Engineer: The target is a plastocyanin-like domain-containing protein from Actinomycetota.

Target sequence: MVMVLNDSGTIGLSLNGKSFPATTPYALKVGESMVVHYFNEGNMTHPMHLHQPAGLVVAHDGKVLETPFWADTLNVAPGERWTVVYTALDVGVWAWHCHILTHAETPEGMRYMVTALIVS

Starting minibinder: GPEYYYLLKNLPNMSSDDALRFLMRSEFDNKEYAEILRNLSKKFSSEEIVYFAIAITLALDEEGSEEDRKFADRIQRLGIELINQ

The two are predicted to dock like this:
């Protein structure tokens, strides 16, 4: 799947062209994996955080890494692409969001770059 | 705390948006957050329970303590239990 990050244009701060509460949760069963291609179309760096599971980072800007590494938070710079493999291990409703606070909330509640991974 | 009892007393007349806003504007202790999520699950849909669980998780992470982060994990696990009931 592709996770497009944006912070400008008509929608503004968004994940795949949607801003919370319009974002849609993703679902995996325990033992399933998904390959996520982050692509930052915005002008700001977005540290993407998934609470569970940790991601295995395998490629950067289309190049397979010589040394893949584990991350729960990944900085995605403007124009940058990262490929991460997530394997569902623990059942739960796991928060998935930009770790810059003002990109995930307002004084009135959650907004913008927030979604979830449901593992069942 | 008094916000906890106010929320539970008024919950029958709240929309999911009203409940979410009140939850995000108020601070609760860890046990209160868990009980709030259980009570919300009795009224609102599985999709709304997902968003309530995430909202509590973000509130706990912003507090920043290791205890709050560990409790946020418990809230996220409680969320799936409540969806499956």
């Amino acid at each position: 799947m592709v996770m497009v990050l944006n912070d400008s244009g008509t929608i503004g701060l968004s994940l795949n062209g949607k801003s919370f509460p319009a974002t849609t949760p993703y679902a995996l069963k325990v033992g399933e994996s998904m390959v996520v291609h982050y692509f930052n179309e915005g002008n700001m760096t977005h540290p993407m955080h998934l609470h569970q599971p940790a991601g295995l980072v395998v490629a950067h800007d289309g190049k397979v890494l010589e040394t893949p590494f584990w991350a729960d938070t990944l900085n995605v710079a403007p124009g940058e692409r990262w490929t991460v493999v997530y394997t569902a291990l623990d059942v739960g409703v796991w928060a998935w969001h930009c770790h810059i606070l003002t990109h995930a909330e307002t004084p009135e509640g959650m907004r913008y770059m927030v979604t979830a991974l449901i593992v069942s | 705390g008094p916000e906890y009892y106010y929320l539970l007393k008024n919950l029958p007349n709240m929309s999911s948006d009203d409940a979410l806003r009140f939850l995000m504007r108020s601070e609760f202790d860890n046990k209160e957050y868990a009980e709030i999520l259980r009570n919300l699950s009795k009224k609102f849909s599985s999709e709304e329970i997902v968003y309530f669980a995430i909202a509590i998780t973000l509130a706990l992470d912003e507090e920043g303590s290791e205890e709050d982060r560990k409790f946020a994990d418990r809230i996220q696990r409680l969320g799936i239990e409540l969806i499956n009931q």

Analyst: All structures and outcomes here are predictions from a structural model, plausible but unverified by measurement.

Engineer: For the first trial, is A55->T + R77->A in the binder favourable for binding?

Analyst: No, it is predicted to be strongly unfavourable, with no reliable bound arrangement, so the starting design stays. A55, in the binder's helix 4, rests against the target's M110, where a branched threonine may not fit. R77, in helix 5, lies against the target's W94 and forms a salt bridge with D90, which alanine cannot do. Either replacement could be responsible.

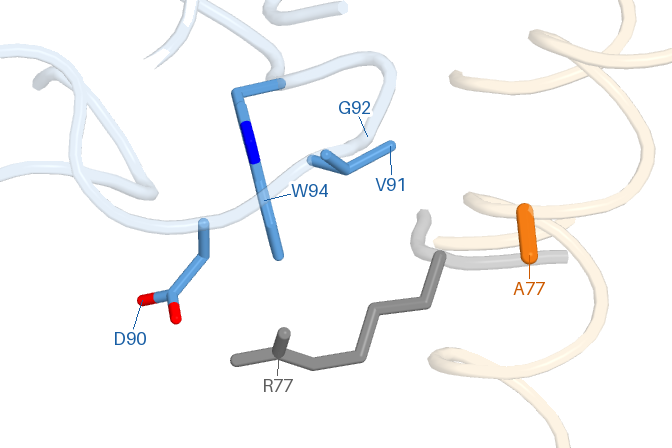
R77->A near the target's D90 and W94, with the old side chain gray, the new one orange and target residues blue. Dashes in these pictures mark polar contacts in a single prediction; the description keeps to bonds found in a majority of the models.

Engineer: If we swap in E62->M + I80->L, does the binder hold on any differently?

Analyst: Not really; predicted binding is much as before, and neither is kept. Methionine removes a negative charge near the target's E105 and still touches L101. Leucine keeps the target's V91 and G92 but trades V93 for S120. Small gains and losses may cancel.

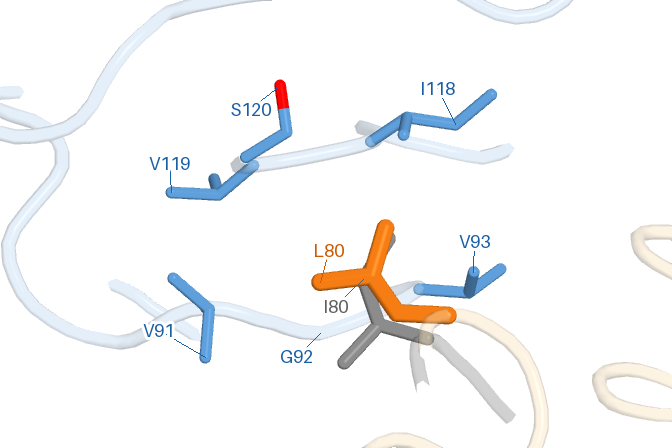
I80->L with the target's V91, G92, V93 and S120.

Engineer: Is it true that D61->S + Q76->K would leave binding unaffected?

Analyst: No, predicted binding drops sharply, and the model cannot place the binder confidently. Both original residues touch the target's H51. Q76 also nestles against the target's V93 and W94 and hydrogen-bonds to the backbone at V93 and A95. Lysine may suit that snug polar site poorly, though serine's shorter reach could matter too.

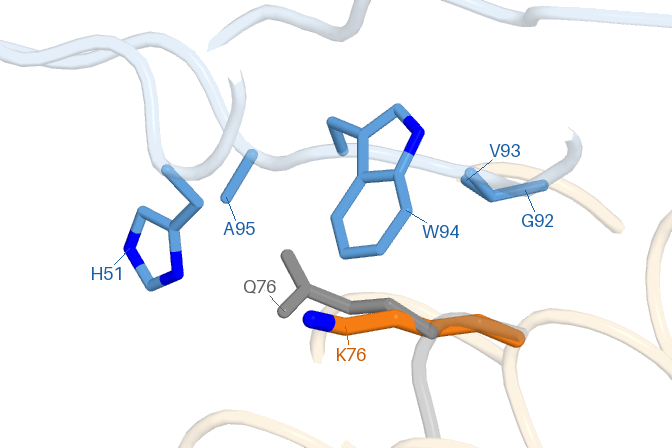
Q76->K with the target's H51, V93, W94 and A95.

Engineer: Determine whether binding rises after T57->D + E62->M.

Analyst: No, it falls steeply in the prediction, leaving no dependable pose. T57 only grazes the target's H51 and A95. Since E62->M was tolerated earlier, I suspect the aspartate, whose charge would be costly to shield from water there.

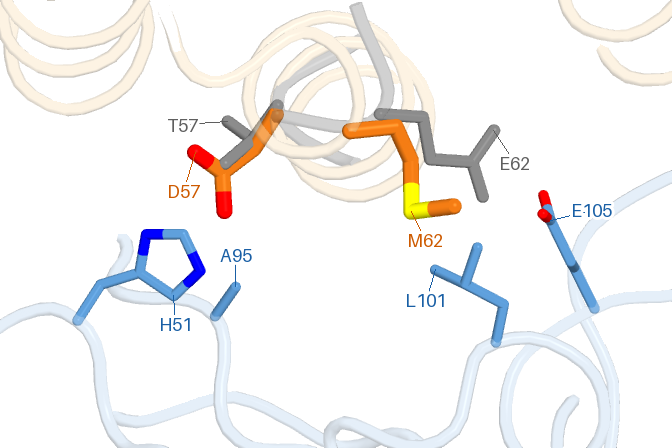
T57->D + E62->M laid onto the earlier design's pose, with the target's H51, A95, L101 and E105.

Engineer: Is V50->P + L58->A enhancing, neutral or detrimental for affinity?

Analyst: Detrimental, the model predicts. L58 lies against the target's H97, M110 and V114, whereas alanine just brushes M110. Proline keeps the target's I118 but exchanges V93 for P25, and the binder's Q76 loses its backbone bond to V93. Lost nonpolar packing is a plausible cause, though proline may also disturb helix 4.

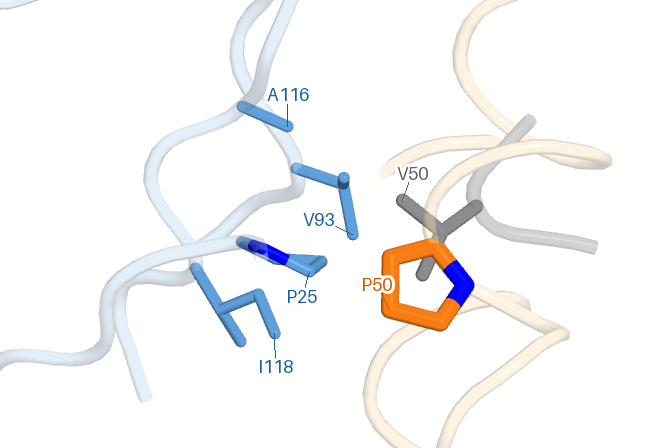
V50->P with the target's P25, V93 and I118.

Engineer: Would Y51->A + D61->E be a favourable change?

Analyst: Yes, it is predicted to be favourable, and it becomes the best design so far. Alanine still touches the target's F20 but gives up tyrosine's contact with P25 and its hydrogen bond to the T23 backbone. Glutamate, one carbon longer than aspartate, now hydrogen-bonds to the target's H51. That bond may explain the gain, but the two replacements are not separated.

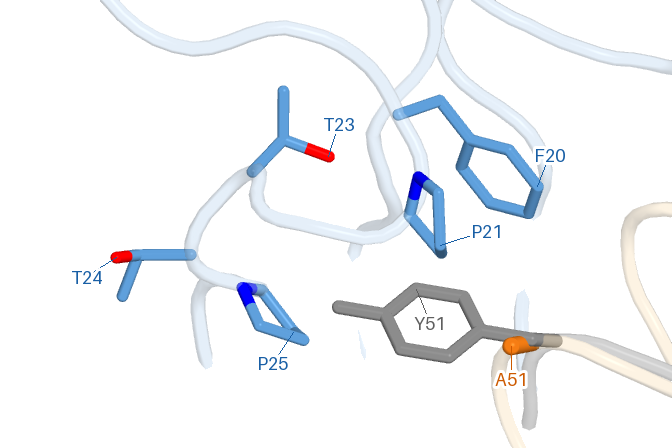
Y51->A with the target's F20, T23 and P25.

Engineer: With I54->Y + E62->M swapped into that design, does the hold change?

Analyst: Yes, it is predicted to lose hold badly, with no convincing complex. The binder's I54 sits among the target's F20, V93, A95 and A116. That nonpolar patch suits isoleucine and probably lacks room for a tyrosine ring. E62->M may contribute, but it was tolerated once.

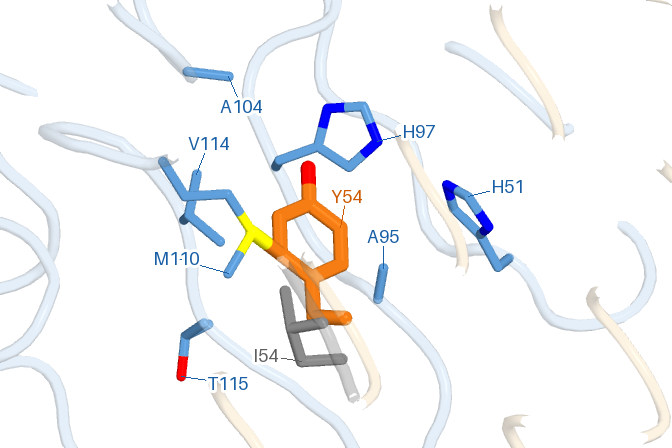
I54->Y with the target's A95, H97, M110 and V114.

Engineer: Would L58->D + R77->Q leave binding unaffected?

Analyst: No, computed binding drops a long way, and the pose becomes uncertain. Aspartate brings a charge to where leucine meets the target's H97, M110 and V114, while glutamine cannot keep the salt bridge to D90. Both look costly.

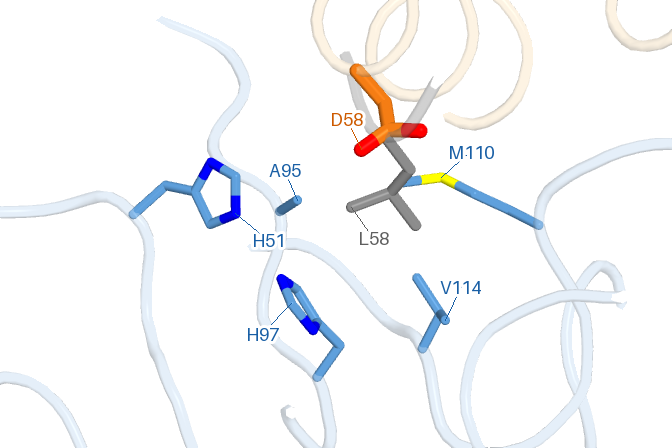
L58->D with the target's H97, M110 and V114.

Engineer: Does binding rise after K9->R + A53->T?

Analyst: Yes, it rises in the prediction, making this the best design so far. Position 9, in helix 1, has no lasting target contact with either residue. A53 had none either, but threonine reaches the target's V93, while the binder's A51 eases off F20. The added packing is the likelier cause, though it is not isolated.

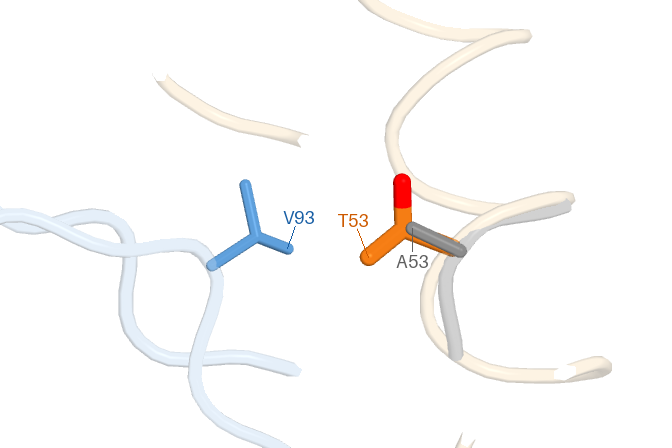
A53->T with the target's V93.

Engineer: How would you classify the effect of D17->L + L40->V on affinity?

Analyst: Neutral in the model, so neither is carried forward. Neither original residue has a steady target contact. Leucine at 17, in helix 2, merely skims the target's P21, and valine at 40, in helix 3, makes no lasting contact.

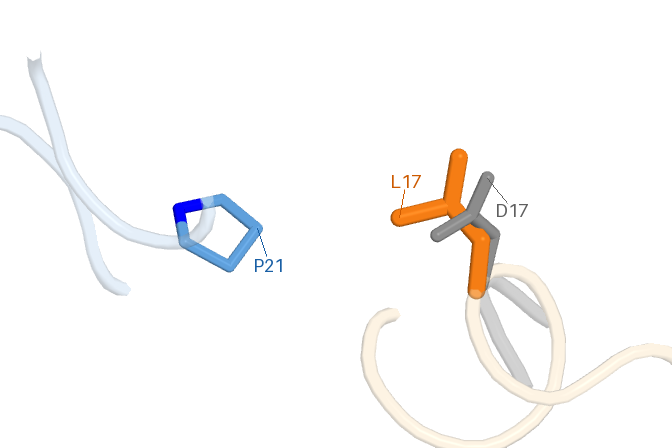
D17->L with the target's P21.

Engineer: Is R21->V + L58->M favourable for binding?

Analyst: It is predicted to be neither favourable nor harmful, and is not kept. Position 21 hardly reaches the target's E108 either way. Methionine keeps the target's H97 and M110 but loses V114, while the binder's E61 gains a hydrogen bond to H99. A sizeable nonpolar side chain seems enough at 58.

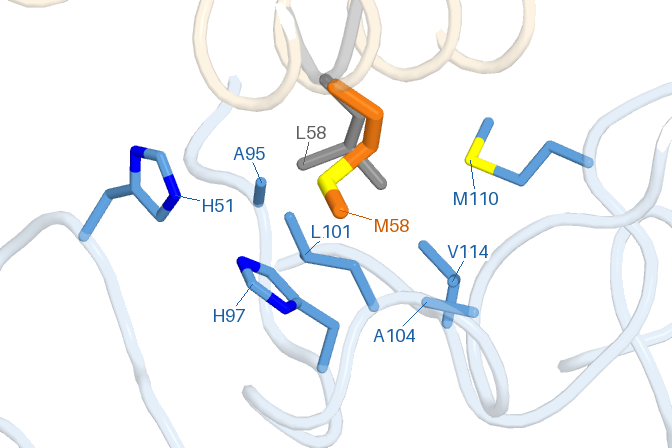
L58->M with the target's H97, M110 and V114.

Engineer: Does the M24->R + I80->A variant hold the target any differently?

Analyst: Not really; the modelled hold is similar, so the best design so far stands. M24, in helix 2, touches the target's G109 and M110. Arginine gives up M110 but meets E108 and forms a salt bridge with E105. Alanine at 80 keeps the target's V91 and G92 and loses V93. The new bridge may only offset lost packing.

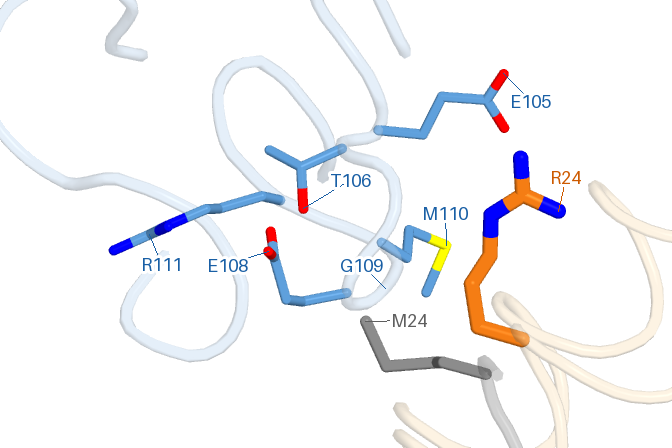
M24->R with the target's E105, E108, G109 and M110.

Engineer: Is it true that E61->Q + E62->M makes no difference to binding?

Analyst: No, binding is predicted to drop. Glutamine still hydrogen-bonds to the target's H51, and methionine lies against E105 and M110 without the like-charge repulsion. The contacts do not explain the loss. A charged partner may suit H51 better, but both replacements remove a negative charge.

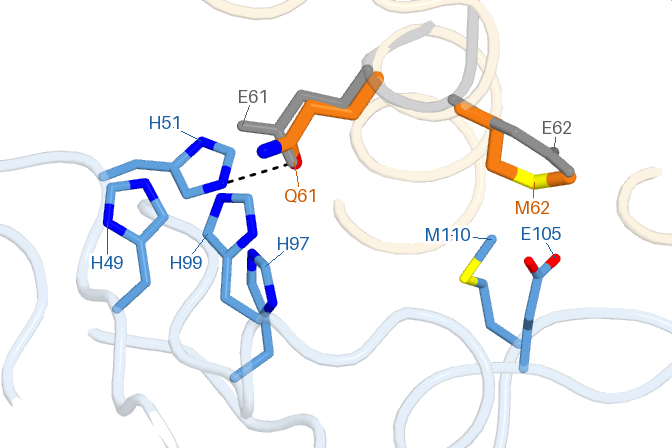
E61->Q + E62->M with the target's H51, E105 and M110.

Engineer: Determine whether A51->V + Q76->H raises binding.

Analyst: No, predicted binding falls sharply. Valine sits more closely against the target's F20. Histidine still bonds to the target's V93 backbone and touches W94, but loses glutamine's hydrogen bonds to H51 and the A95 backbone. A rigid ring probably cannot reproduce the geometry of that flexible amide.

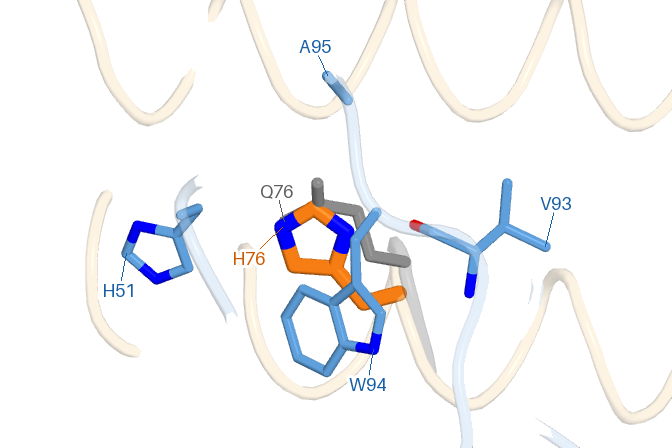
Q76->H with the target's H51, V93, W94 and A95.

Engineer: Classify Q76->L + I80->L: enhancing, neutral or detrimental?

Analyst: Strongly detrimental, by prediction. Leucine at 76 touches the target's G92, V93 and W94 and keeps the backbone pairing with V93, but its side chain cannot hydrogen-bond to H51 or A95. I80->L again trades V93 for S120, a change tolerated earlier, so position 76 is the likelier cause.

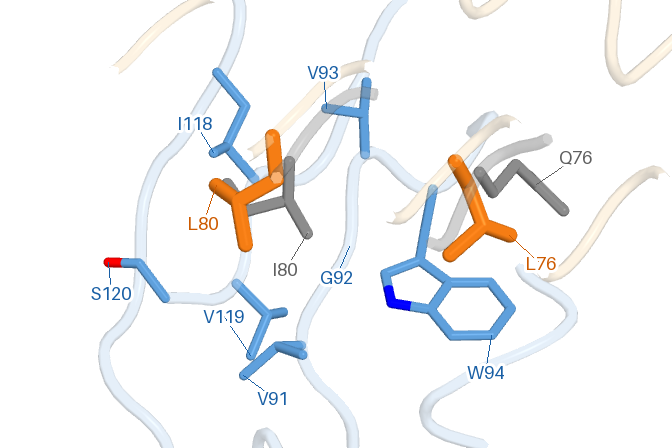
Q76->L + I80->L with the target's V91, G92, V93, W94 and S120.

Engineer: Could R25->W + R77->E be favourable?

Analyst: No, the model finds it very unfavourable. Tryptophan at 25 stays at the fringe, just brushing the target's P107 and E108. Glutamate at 77 still meets the target's W94 but loses the salt bridge to D90, whose charge it now shares. That reversal is the probable cause.

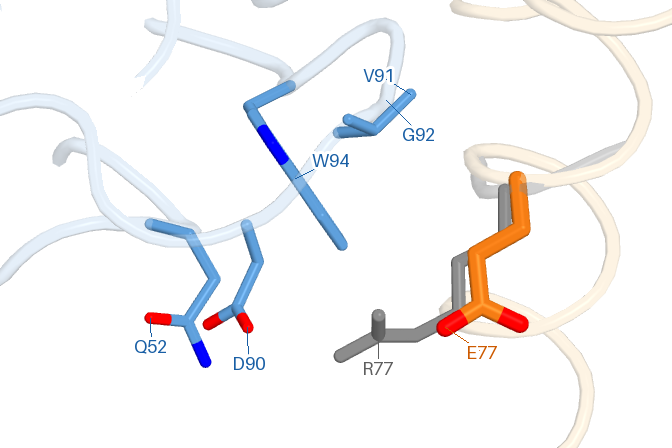
R77->E with the target's D90 and W94.

Engineer: If we swap in M24->F + I80->A, does the hold change?

Analyst: Not really; it is predicted to be about the same, and neither is kept. Phenylalanine lies along the target's P107, E108 and G109 and leaves M110, while alanine again gives up V93. This loop seems to accept quite different side chains at binder position 24.

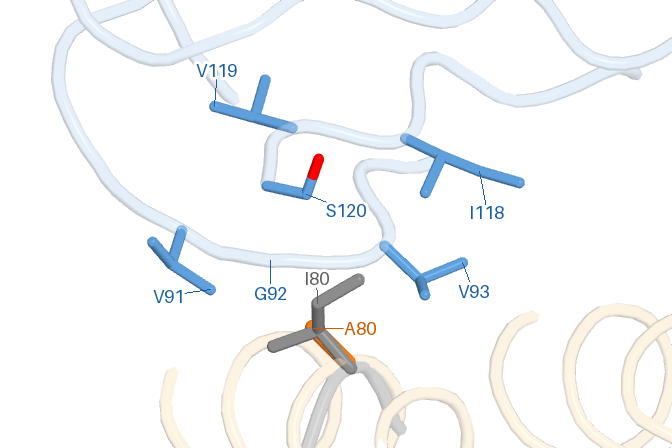
I80->A with the target's V91, G92 and V93.

Engineer: Would binding be unaffected by L8->I + I80->A?

Analyst: Yes, predicted binding is essentially unaffected, so the best design so far remains. Position 8 has no steady target contact before or after, making this the clearest view of I80->A. Alanine keeps the target's V91 and G92, and isoleucine's extra bulk appears dispensable.

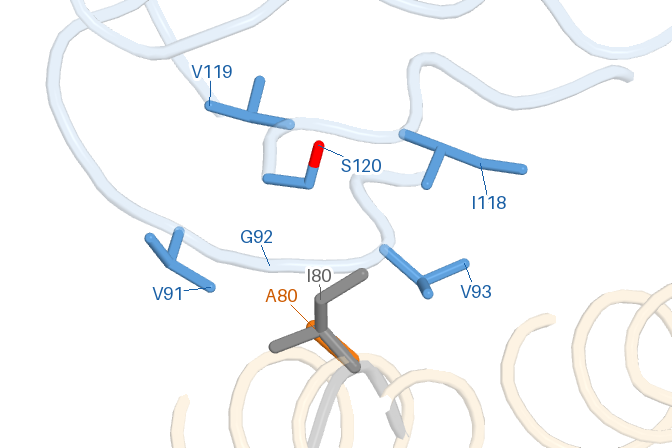
I80->A beside the target's V91, G92, V93 and S120.

Engineer: Does binding rise after E61->H + Q76->I?

Analyst: No, it falls heavily in the prediction, with no trustworthy pose. Both original residues hydrogen-bond to the target's H51. Isoleucine has no polar group to do so, and histidine changes the shape and charge at 61. The result fits the other losses at 76, though either could contribute.

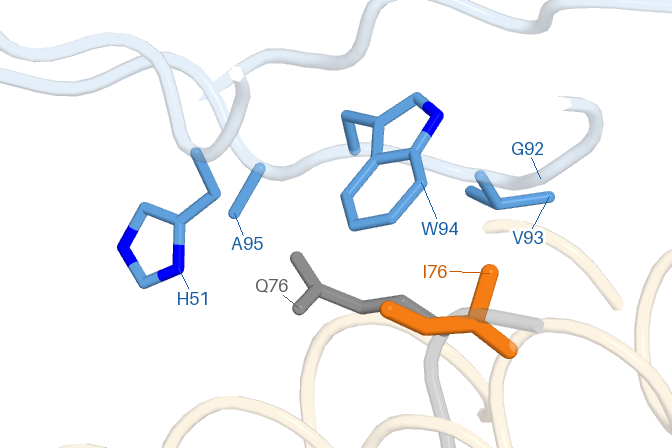
Q76->I with the target's H51, V93, W94 and A95.

Engineer: Which design comes out best overall?

Analyst: The one carrying K9->R + Y51->A + A53->T + D61->E, which is predicted to bind far better than the start, with a confidently modelled interface.

Final sequence: GPEYYYLLRNLPNMSSDDALRFLMRSEFDNKEYAEILRNLSKKFSSEEIVAFTIAITLALEEEGSEEDRKFADRIQRLGIELINQ

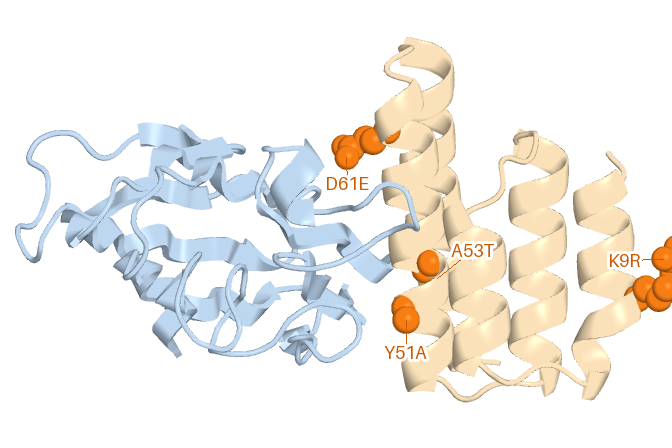
The whole final complex, with the target pale blue, the binder pale orange and side chains that differ from the start as orange spheres.

Engineer: What does this target want from a binder?

Analyst: The predictions favour nonpolar packing from helix 4 beside polar anchors. Binder V50 and I54 cover the patch around the target's V93, with T53 adding to it, and position 58 takes leucine or methionine against H97 and M110. Alanine suffices at 51. Glutamate at 61 hydrogen-bonds to the target's H51. In helix 5, glutamine at 76 bonds to the target's H51 and strand backbone, and arginine at 77 pairs with D90 while resting on W94. Binder positions 24 and 80 are permissive.

Every variant replacing Q76 or R77 fares far worse in the model, although always with a second replacement present. With the same caveat, the predictions argue against an aromatic ring at 54, aspartate at 57 or 58, a branched residue at 55, and proline at 50 combined with a small side chain at 58.